# Shaping a nanobody against a RelE/ParE family toxin

A lone histidine marks this site on a type II toxin-antitoxin system RelE/ParE family toxin. It sits on a strand near the N terminus, beside helices bearing both hydrophobic and charged side chains.

Target sequence: MFHLLIEQEQVDKINSFDEKSRRITKEKLLSLRENPYPGKRGDKEKLCLKDGYVLYRLHIGRTWTAFYRIYDEDKAVKILDVMPIEQAHKKYGHFRSFSE

Starting nanobody (VHH): EVQLVESGGGLVQPGGSLRLSCAASGFTVSRYTVAWFRQAPGKEREGVSGILGGGLFTYYADSVKGRFTISSDNAKNTVYLQMNSLRPEDTAVYYCARSDKLLLDSLDERLYDYWGKGTLVTVSS

Predicted structure:
């Protein structure tokens, strides 16, 4: 299993969500413990950023997206950002994604 | 400076209840992962329960699920462990700890950086 870490600002942000969004977000983020890698379900995507940085994206319901990094050597996942899907398109919409 | 002070330990009968308190100073409990650990005589220290984000995420060791509840009172900067249906094997010194990492689900003591002095809980008839 992977250990989950989160950026501090995201804790405050998730706490400000309505109850349904908080519940769905918690459930989806915790699912990364079992398998943080993209698979056949299509709710996770690998993003290759410029300079070789690798970022992953998790779809949360129909409204939210979470961005995270995987640290294989430490068996850790760090949740970096949770935002509405339209904001995610503005920030990351031009990066190439992979299905793996 | 970071300080964690446990209180609420004592002697209780099997099947009884007890509430432990961890009063924190030098940091805001809702912004960090805070956890309870315990150590019985002659045993290794083990994780009991953890809390992050004022209760946004909580985690429990399998041995205490359904019997123990972790919570926080952000106004008092205090974390609680409500222990119900106590058993003799729950007898231990209970420690409050904080991690510098924002952990959602880990009770690995190596990931915790600040520790209280502990409070003794004895479950005996």
């Amino acid at each position: 299993m992977f250990h989950l870490l989160i950026e501090q600002e995201q804790v405050d942000k998730i706490n400000s969500f309505d109850e349904k969004s908080r519940r769905i977000t918690k459930e989806k983020l915790l699912s990364l413990r079992e398998n943080p890698y993209p698979g056949k379900r299509g709710d996770k995507e690998k993003l290759c950023l410029k300079d070789g940085y690798v970022l992953y994206r998790l779809h949360i319901g129909r409204t939210w997206t979470a961005f995270y990094r995987i640290y294989d050597e430490d068996k850790a996942v760090k949740i970096l950002d949770v935002m509405p899907i339209e904001q995610a398109h503005k920030k990351y919409g031009h990066f190439r994604s992979f299905s793996e | 400076e970071v300080q964690l002070v446990e209180s609420g330990g004592g002697l209780v009968q099997p099947g009884g209840s007890l509430r432990l308190s961890c009063a924190a100073s030098g940091f805001t409990v809702s912004r960090y992962t805070v956890a309870w650990f315990r150590q019985a005589p002659g045993k290794e220290r083990e994780g009991v329960s953890g809390i992050l984000g004022g209760g946004l995420f909580t985690y429990y060791a399998d041995s205490v699920k359904g019997r123990f509840t972790i919570s926080s009172d952000n106004a008092k900067n205090t974390v609680y462990l409500q222990m119900n249906s106590l058993r003799p094997e729950d007898t231990a010194v209970y420690y409050c700890a904080r991690s510098d990492k924002l952990l959602l689900d880990s009770l690995d003591e190596r990931l915790y950086d600040y520790w209280g002095k502990g409070t003794l809980v004895t479950v005996s008839s």

All structures and binding effects described here are computed, and none is measured. Numbering runs sequentially along each chain, without an antibody scheme. Every swap is in the nanobody, and each mutant is made from and compared with the working design, the best one so far.

## Gly53Leu

Problem: What does Gly53Leu do in CDR2?

Solution: The modelled interface deteriorates. The glycine backbone hydrogen-bonds to target Asn15, whereas the leucine mutant cannot be placed with confidence. This spot may lack room for a side chain, or need glycine's flexibility.

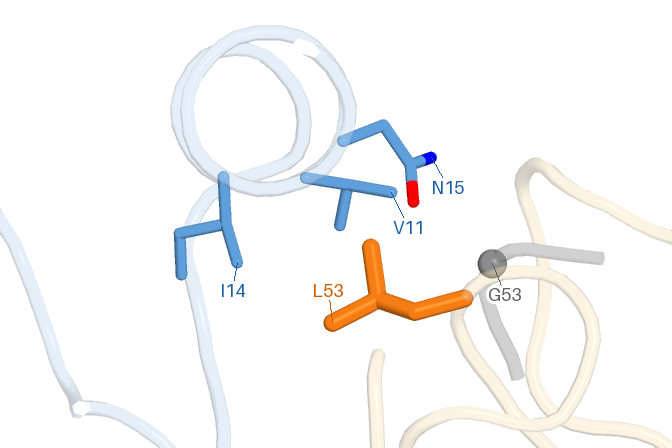
Gly53Leu near target Val11, Ile14 and Asn15, with the old residue gray, the new one orange and the target's residues blue. Only one of the repeated predictions is pictured each time, with dashes for its possible hydrogen bonds; the text counts only contacts that most of the models share.

## Arg31Ile

Problem: How does Arg31Ile fare in CDR1?

Solution: It makes the modelled interface deteriorate. Arginine forms a salt bridge with target Asp12, and both rests against and makes a backbone hydrogen bond to Gln8. Isoleucine yields no reliable pose, perhaps because a branched hydrocarbon suits these polar neighbours poorly.

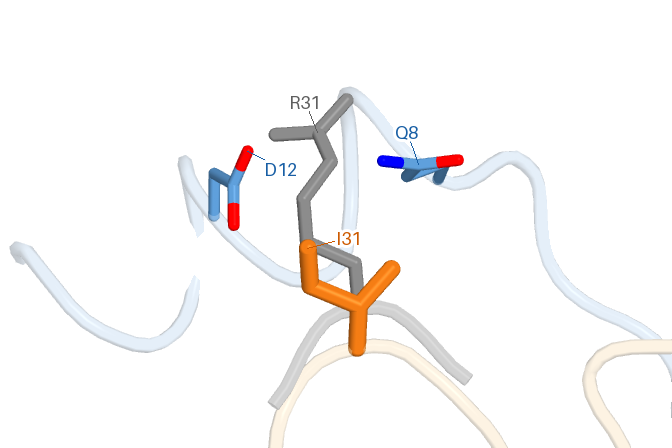
Arg31Ile beside target Gln8 and Asp12.

## Tyr32Phe

Problem: What follows from Tyr32Phe, which removes a hydroxyl in CDR1?

Solution: The modelled interface is about the same. Tyrosine only grazes target Gln8 and phenylalanine makes no lasting contact, so the hydroxyl seems to contribute little. Tyr32 stays.

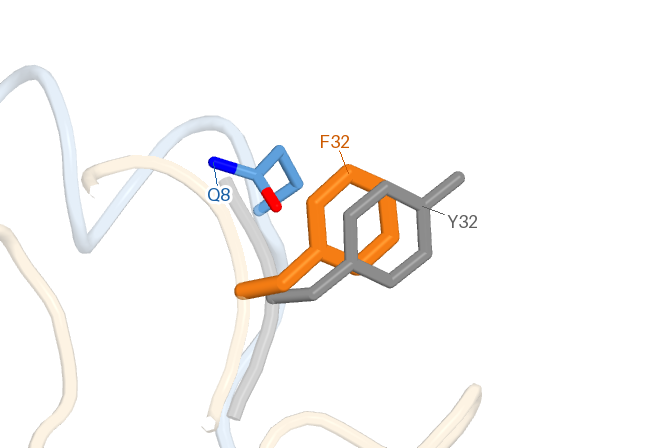
Tyr32Phe near target Gln8.

## Leu56Val

Problem: How does Leu56Val, a shortening in CDR2, compare?

Solution: Little changes in the modelled interface. Leucine lies against target Val11, Ile14, Asn15 and Lys26. Valine keeps Val11, Asn15 and the backbone hydrogen bond to Lys26, though nanobody Gly53 loses its bond to Asn15. A smaller hydrophobic residue apparently suffices here, but with no gain, Leu56 remains.

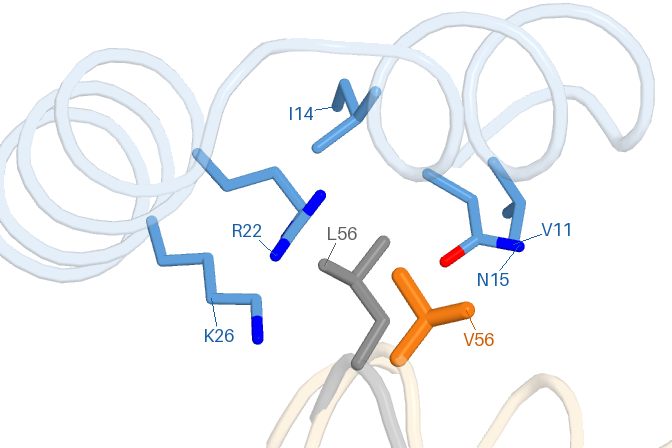
Leu56Val among target Val11, Ile14, Asn15, Arg22 and Lys26.

## Val34Ile

Problem: What comes of Val34Ile in CDR1?

Solution: The modelled interface holds level. Neither side chain touches the target consistently, which probably explains why the extra carbon matters so little. Val34 is retained.

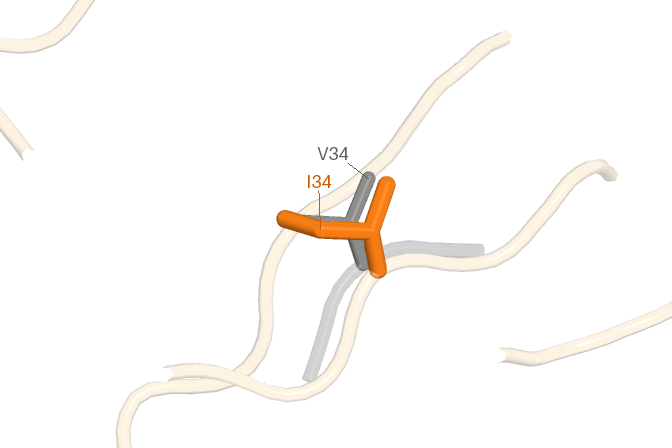
Val34Ile, with no target residue close enough to draw.

## Arg31Gln

Problem: What happens when Arg31Gln removes a charge from CDR1?

Solution: The modelled interface is essentially unchanged. Glutamine merely brushes target Gln8 and gives up the Asp12 salt bridge, which therefore looks dispensable. Taken with the isoleucine result, this suggests that a flexible polar side chain matters more than charge. Arg31 stays.

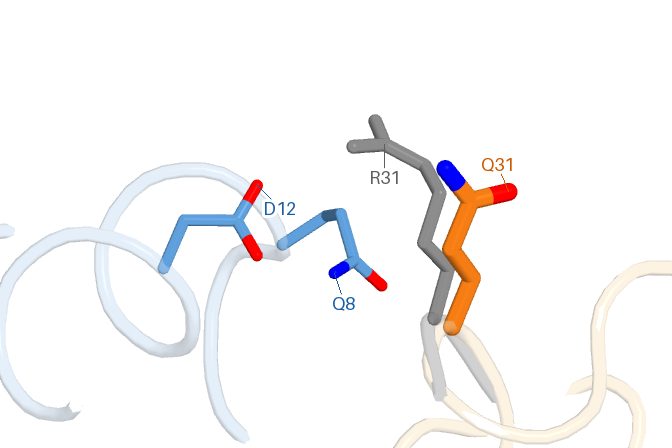
Arg31Gln beside target Gln8 and Asp12.

## Leu56Asp

Problem: How does CDR2 respond to Leu56Asp?

Solution: The modelled interface deteriorates, and no dependable pose emerges. Leucine covers target Val11 and Ile14, and burying a carboxylate against them is probably costly, even with target Lys26 nearby.

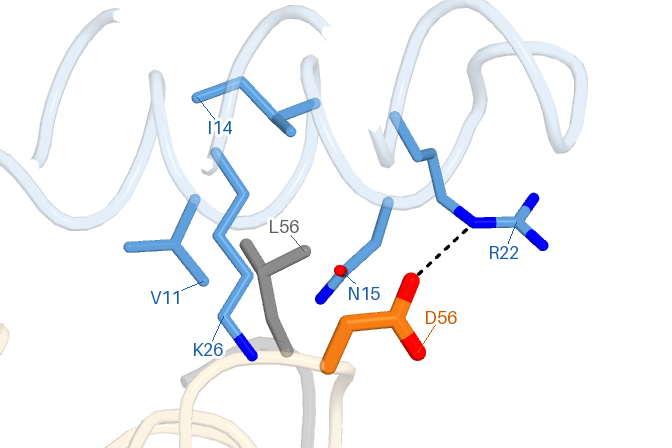
Leu56Asp among target Val11, Ile14, Asn15, Arg22 and Lys26.

## Leu52Met/Leu104Met

Problem: What does Leu52Met/Leu104Met do across CDR2 and CDR3?

Solution: The modelled interface improves, and this becomes the working design. Met52 rests on target Val11, as leucine did. Met104 keeps the backbone hydrogen bond to target Leu4 and the packing on Leu4 and Ile6, while trading Leu5 for Leu29 and Leu30. Nanobody Leu56 also gains target Arg22, and nanobody Asp108 gains target His3. Flexible methionine may fit better between strand and helix, but neither swap can be credited alone.

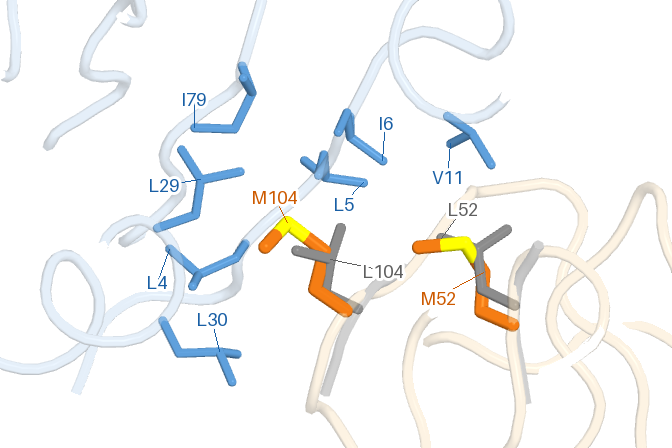
Leu52Met/Leu104Met with target Leu4, Leu5, Ile6, Val11, Leu29, Leu30 and Ile79.

## Leu56Val/Ser106Thr

Problem: How does Leu56Val/Ser106Thr fare in CDR2 and CDR3?

Solution: The modelled interface deteriorates sharply, leaving no trustworthy pose. In the working design, Leu56 contacts the helices and Ser106 touches and hydrogen-bonds to target His3. Valine was tolerated earlier, so threonine's added methyl is a suspect, although the background has changed and the combination could be responsible.

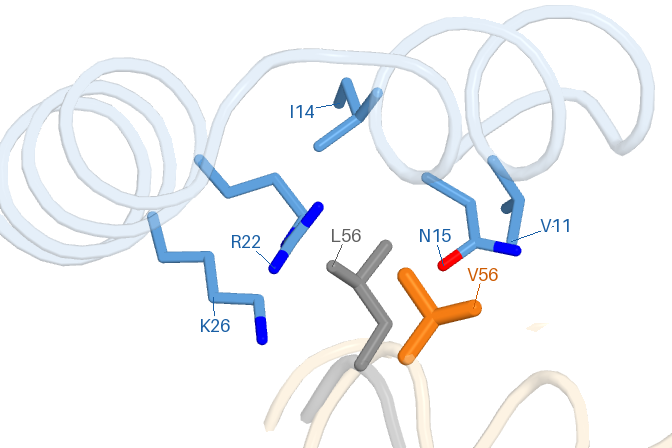
Leu56Val among target Val11, Ile14, Asn15, Arg22 and Lys26.

## Phe57Trp/Leu102Tyr

Problem: What follows when Phe57Trp/Leu102Tyr enlarges residues in CDR2 and CDR3?

Solution: A large deterioration of the modelled interface follows. Phe57 lies on target Lys26 and Leu30, while Leu102 packs against target Ile6 and Gln8 and pairs backbones with Ile6. The mutant has no convincing pose. Either new ring might crowd its surroundings.

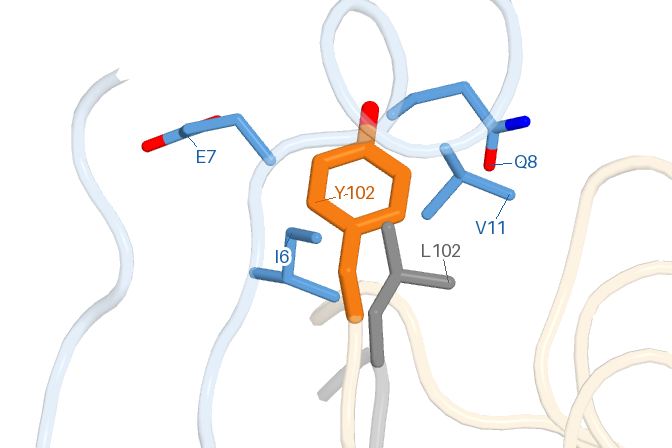
Leu102Tyr near target Ile6, Glu7, Gln8 and Val11.

## Leu56Tyr

Problem: What is the effect of Leu56Tyr in CDR2?

Solution: The modelled interface deteriorates greatly. Leucine nestles among target Val11, Ile14, Asn15, Arg22 and Lys26, but tyrosine leaves the placement uncertain. Together with valine and aspartate, this points to a space suited to modest aliphatic side chains.

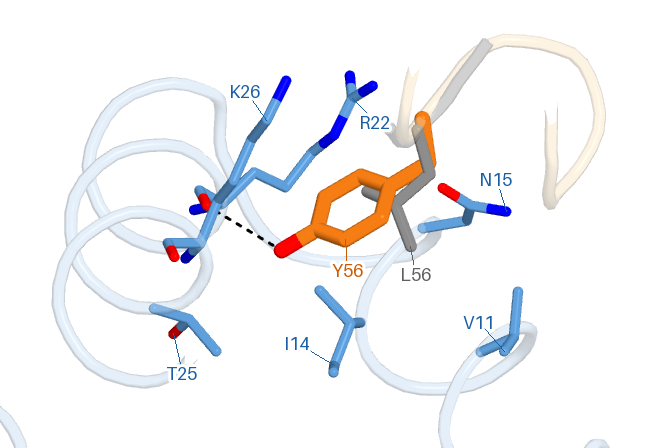
Leu56Tyr among target Val11, Ile14, Asn15, Arg22, Thr25 and Lys26.

## Leu102Ile

Problem: How does the isomer swap Leu102Ile compare in CDR3?

Solution: The modelled interface deteriorates. Isoleucine preserves leucine's contacts with target Ile6 and Gln8, backbone bond included. However, nanobody Met104 loses target Leu30, and nanobody Asp108 and Leu111 lose target His3. Branching nearer the backbone may shift the rest of the loop.

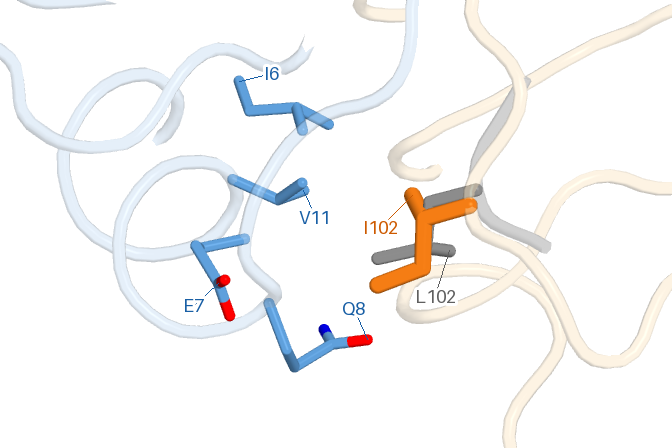
Leu102Ile near target Ile6, Glu7, Gln8 and Val11.

## Asp108Tyr

Problem: What does Asp108Tyr bring to CDR3?

Solution: It improves the modelled interface and joins the working design. Both residues lie against target His3, so the identity of the partner does not explain the gain. An aromatic ring may simply cover histidine better than a small carboxylate does.

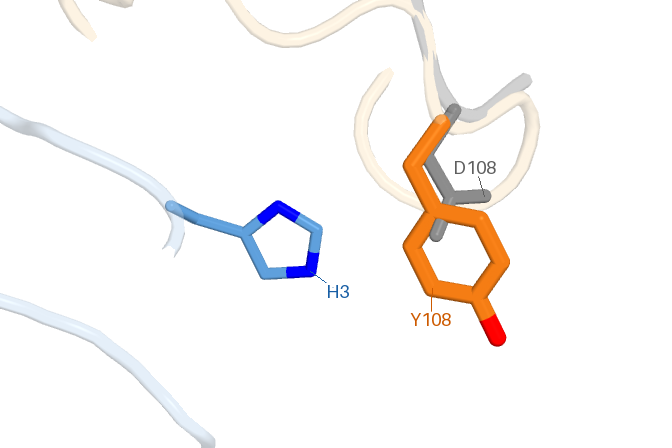
Asp108Tyr beside target His3.

## Leu103Asp/Leu111Lys

Problem: What happens when Leu103Asp/Leu111Lys adds charges to CDR3?

Solution: The modelled interface deteriorates severely, with no credible pose. Leu103 had covered target Leu5, and Leu111 target His3. Charged groups probably replace this packing poorly, though the blame cannot be divided between the swaps.

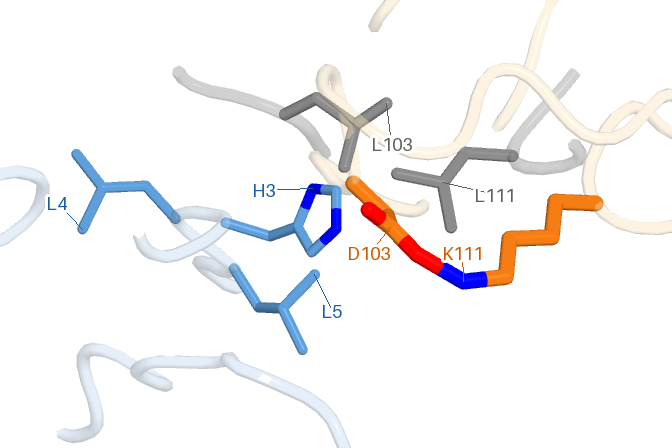
Leu103Asp/Leu111Lys near target His3, Leu4 and Leu5.

## Leu102Asp/Tyr108Val

Problem: How does CDR3 take Leu102Asp/Tyr108Val?

Solution: The modelled interface deteriorates by a wide margin. Asp102 keeps the backbone bond to target Ile6 and forms a salt bridge with Lys78, but loses packing on Ile6 and Gln8 and approaches the like-charged Glu7. Val108 no longer holds target His3. Nanobody Ser106 loses its His3 hydrogen bond, and Met104 picks up target Leu5 as nanobody Lys101 leaves it. Lost packing and repulsion plausibly outweigh the new bridge, with each swap's share unknown.

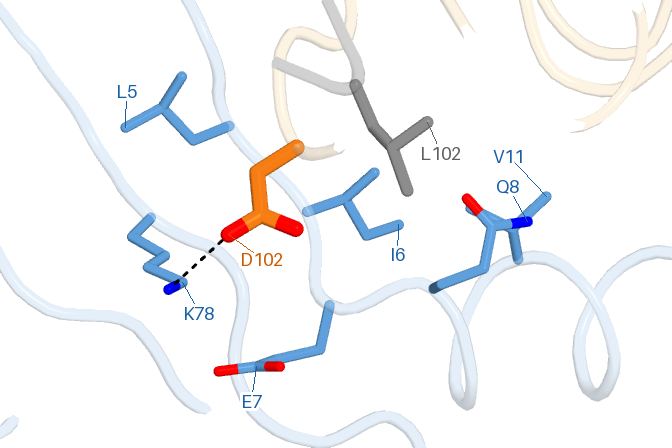
Leu102Asp with target Leu5, Ile6, Glu7, Gln8, Val11 and Lys78.

## Gly53Lys

Problem: What comes of Gly53Lys in CDR2?

Solution: The modelled interface deteriorates steeply. Glycine's backbone bond to target Asn15 gives way to an uncertain pose. Since lysine and leucine both fare poorly, the likely obstacle is space or backbone shape.

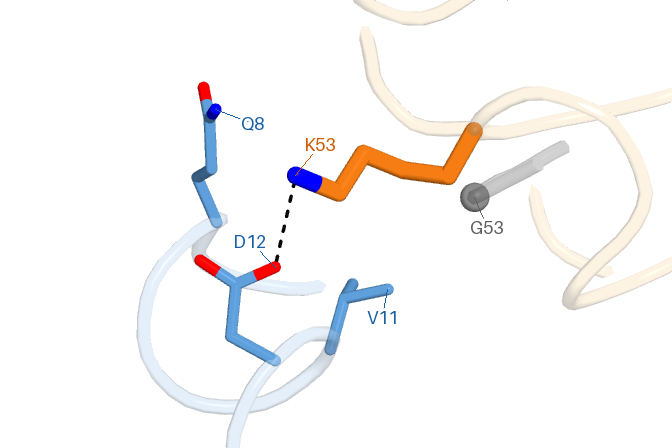
Gly53Lys near target Gln8, Val11 and Asp12.

## Asp105Asn

Problem: What does Asp105Asn, an amide for an acid, do in CDR3?

Solution: The modelled interface improves greatly, and the swap is carried forward. Aspartate touches target Leu30 and forms a salt bridge with Arg33. Asparagine instead rests on target Leu4 and hydrogen-bonds to the backbone of Phe2 and Leu4. An amide can donate as well as accept hydrogen bonds, which likely suits this strand edge and avoids burying a charge.

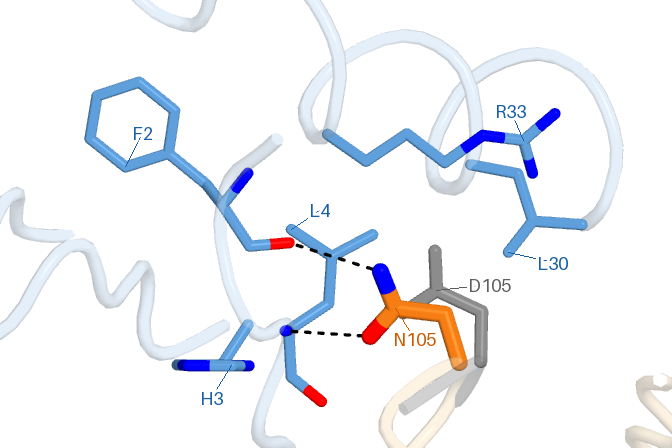
Asp105Asn with target Phe2, His3, Leu4, Leu30 and Arg33.

## Tyr112Trp

Problem: How does Tyr112Trp fare in CDR3?

Solution: The modelled interface deteriorates heavily, and no pose is assured. Tyrosine has no consistent target contact, so contacts offer no explanation. The larger ring might disturb the loop's own fold.

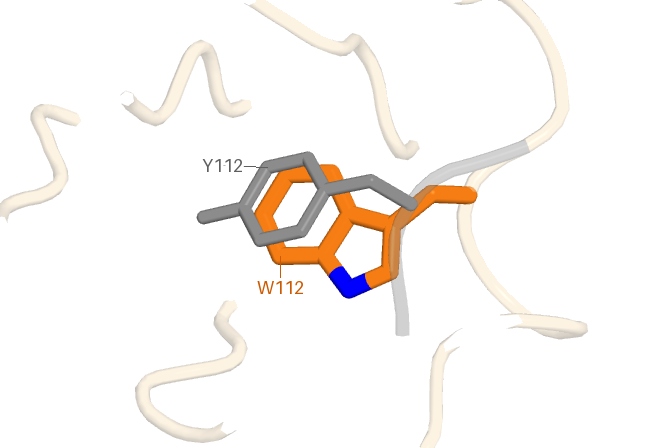
Tyr112Trp, with no target residue close enough to draw.

## What this target wants

The best design carries Leu52Met/Leu104Met/Asp105Asn/Asp108Tyr. Its predicted interface is confident and much improved over the start.

Final nanobody: EVQLVESGGGLVQPGGSLRLSCAASGFTVSRYTVAWFRQAPGKEREGVSGIMGGGLFTYYADSVKGRFTISSDNAKNTVYLQMNSLRPEDTAVYYCARSDKLLMNSLYERLYDYWGKGTLVTVSS

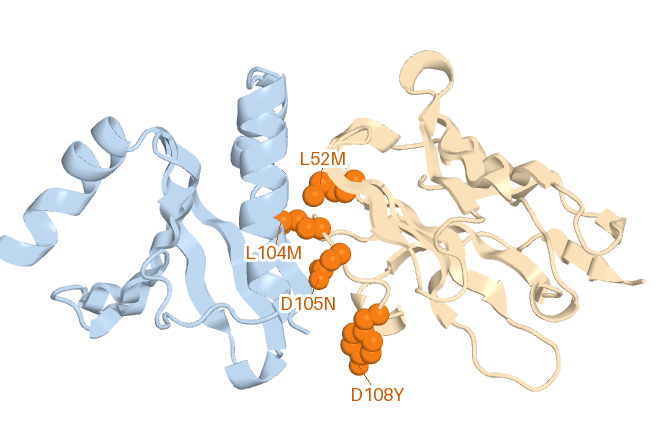
The final complex, with the target pale blue, the nanobody pale orange and the changed side chains as orange spheres.

The predictions favor a CDR3 that runs along the target's N-terminal strand, with nanobody Leu102 and Met104 pairing backbones with target Ile6 and Leu4. They favor leucine at 102, hydrophobic side chains at 103 and 104, and a neutral amide at 105. Around target His3, the preferred nanobody arrangement is a small polar Ser106, an aromatic Tyr108 and a hydrophobic Leu111.

Against the helices, the models favor glycine at nanobody position 53 and a modest aliphatic residue at 56, supported by Met52 and Phe57. Position 31 seems to need polarity more than charge.

The predictions argue against side chains at 53, charge or rings at 56, isoleucine at 31 or 102, and tryptophan at 112. Paired swaps also caution against adding charge or bulk to the hydrophobic contacts. Salt bridges appear less valuable here than close packing and hydrogen bonds to the target's backbone.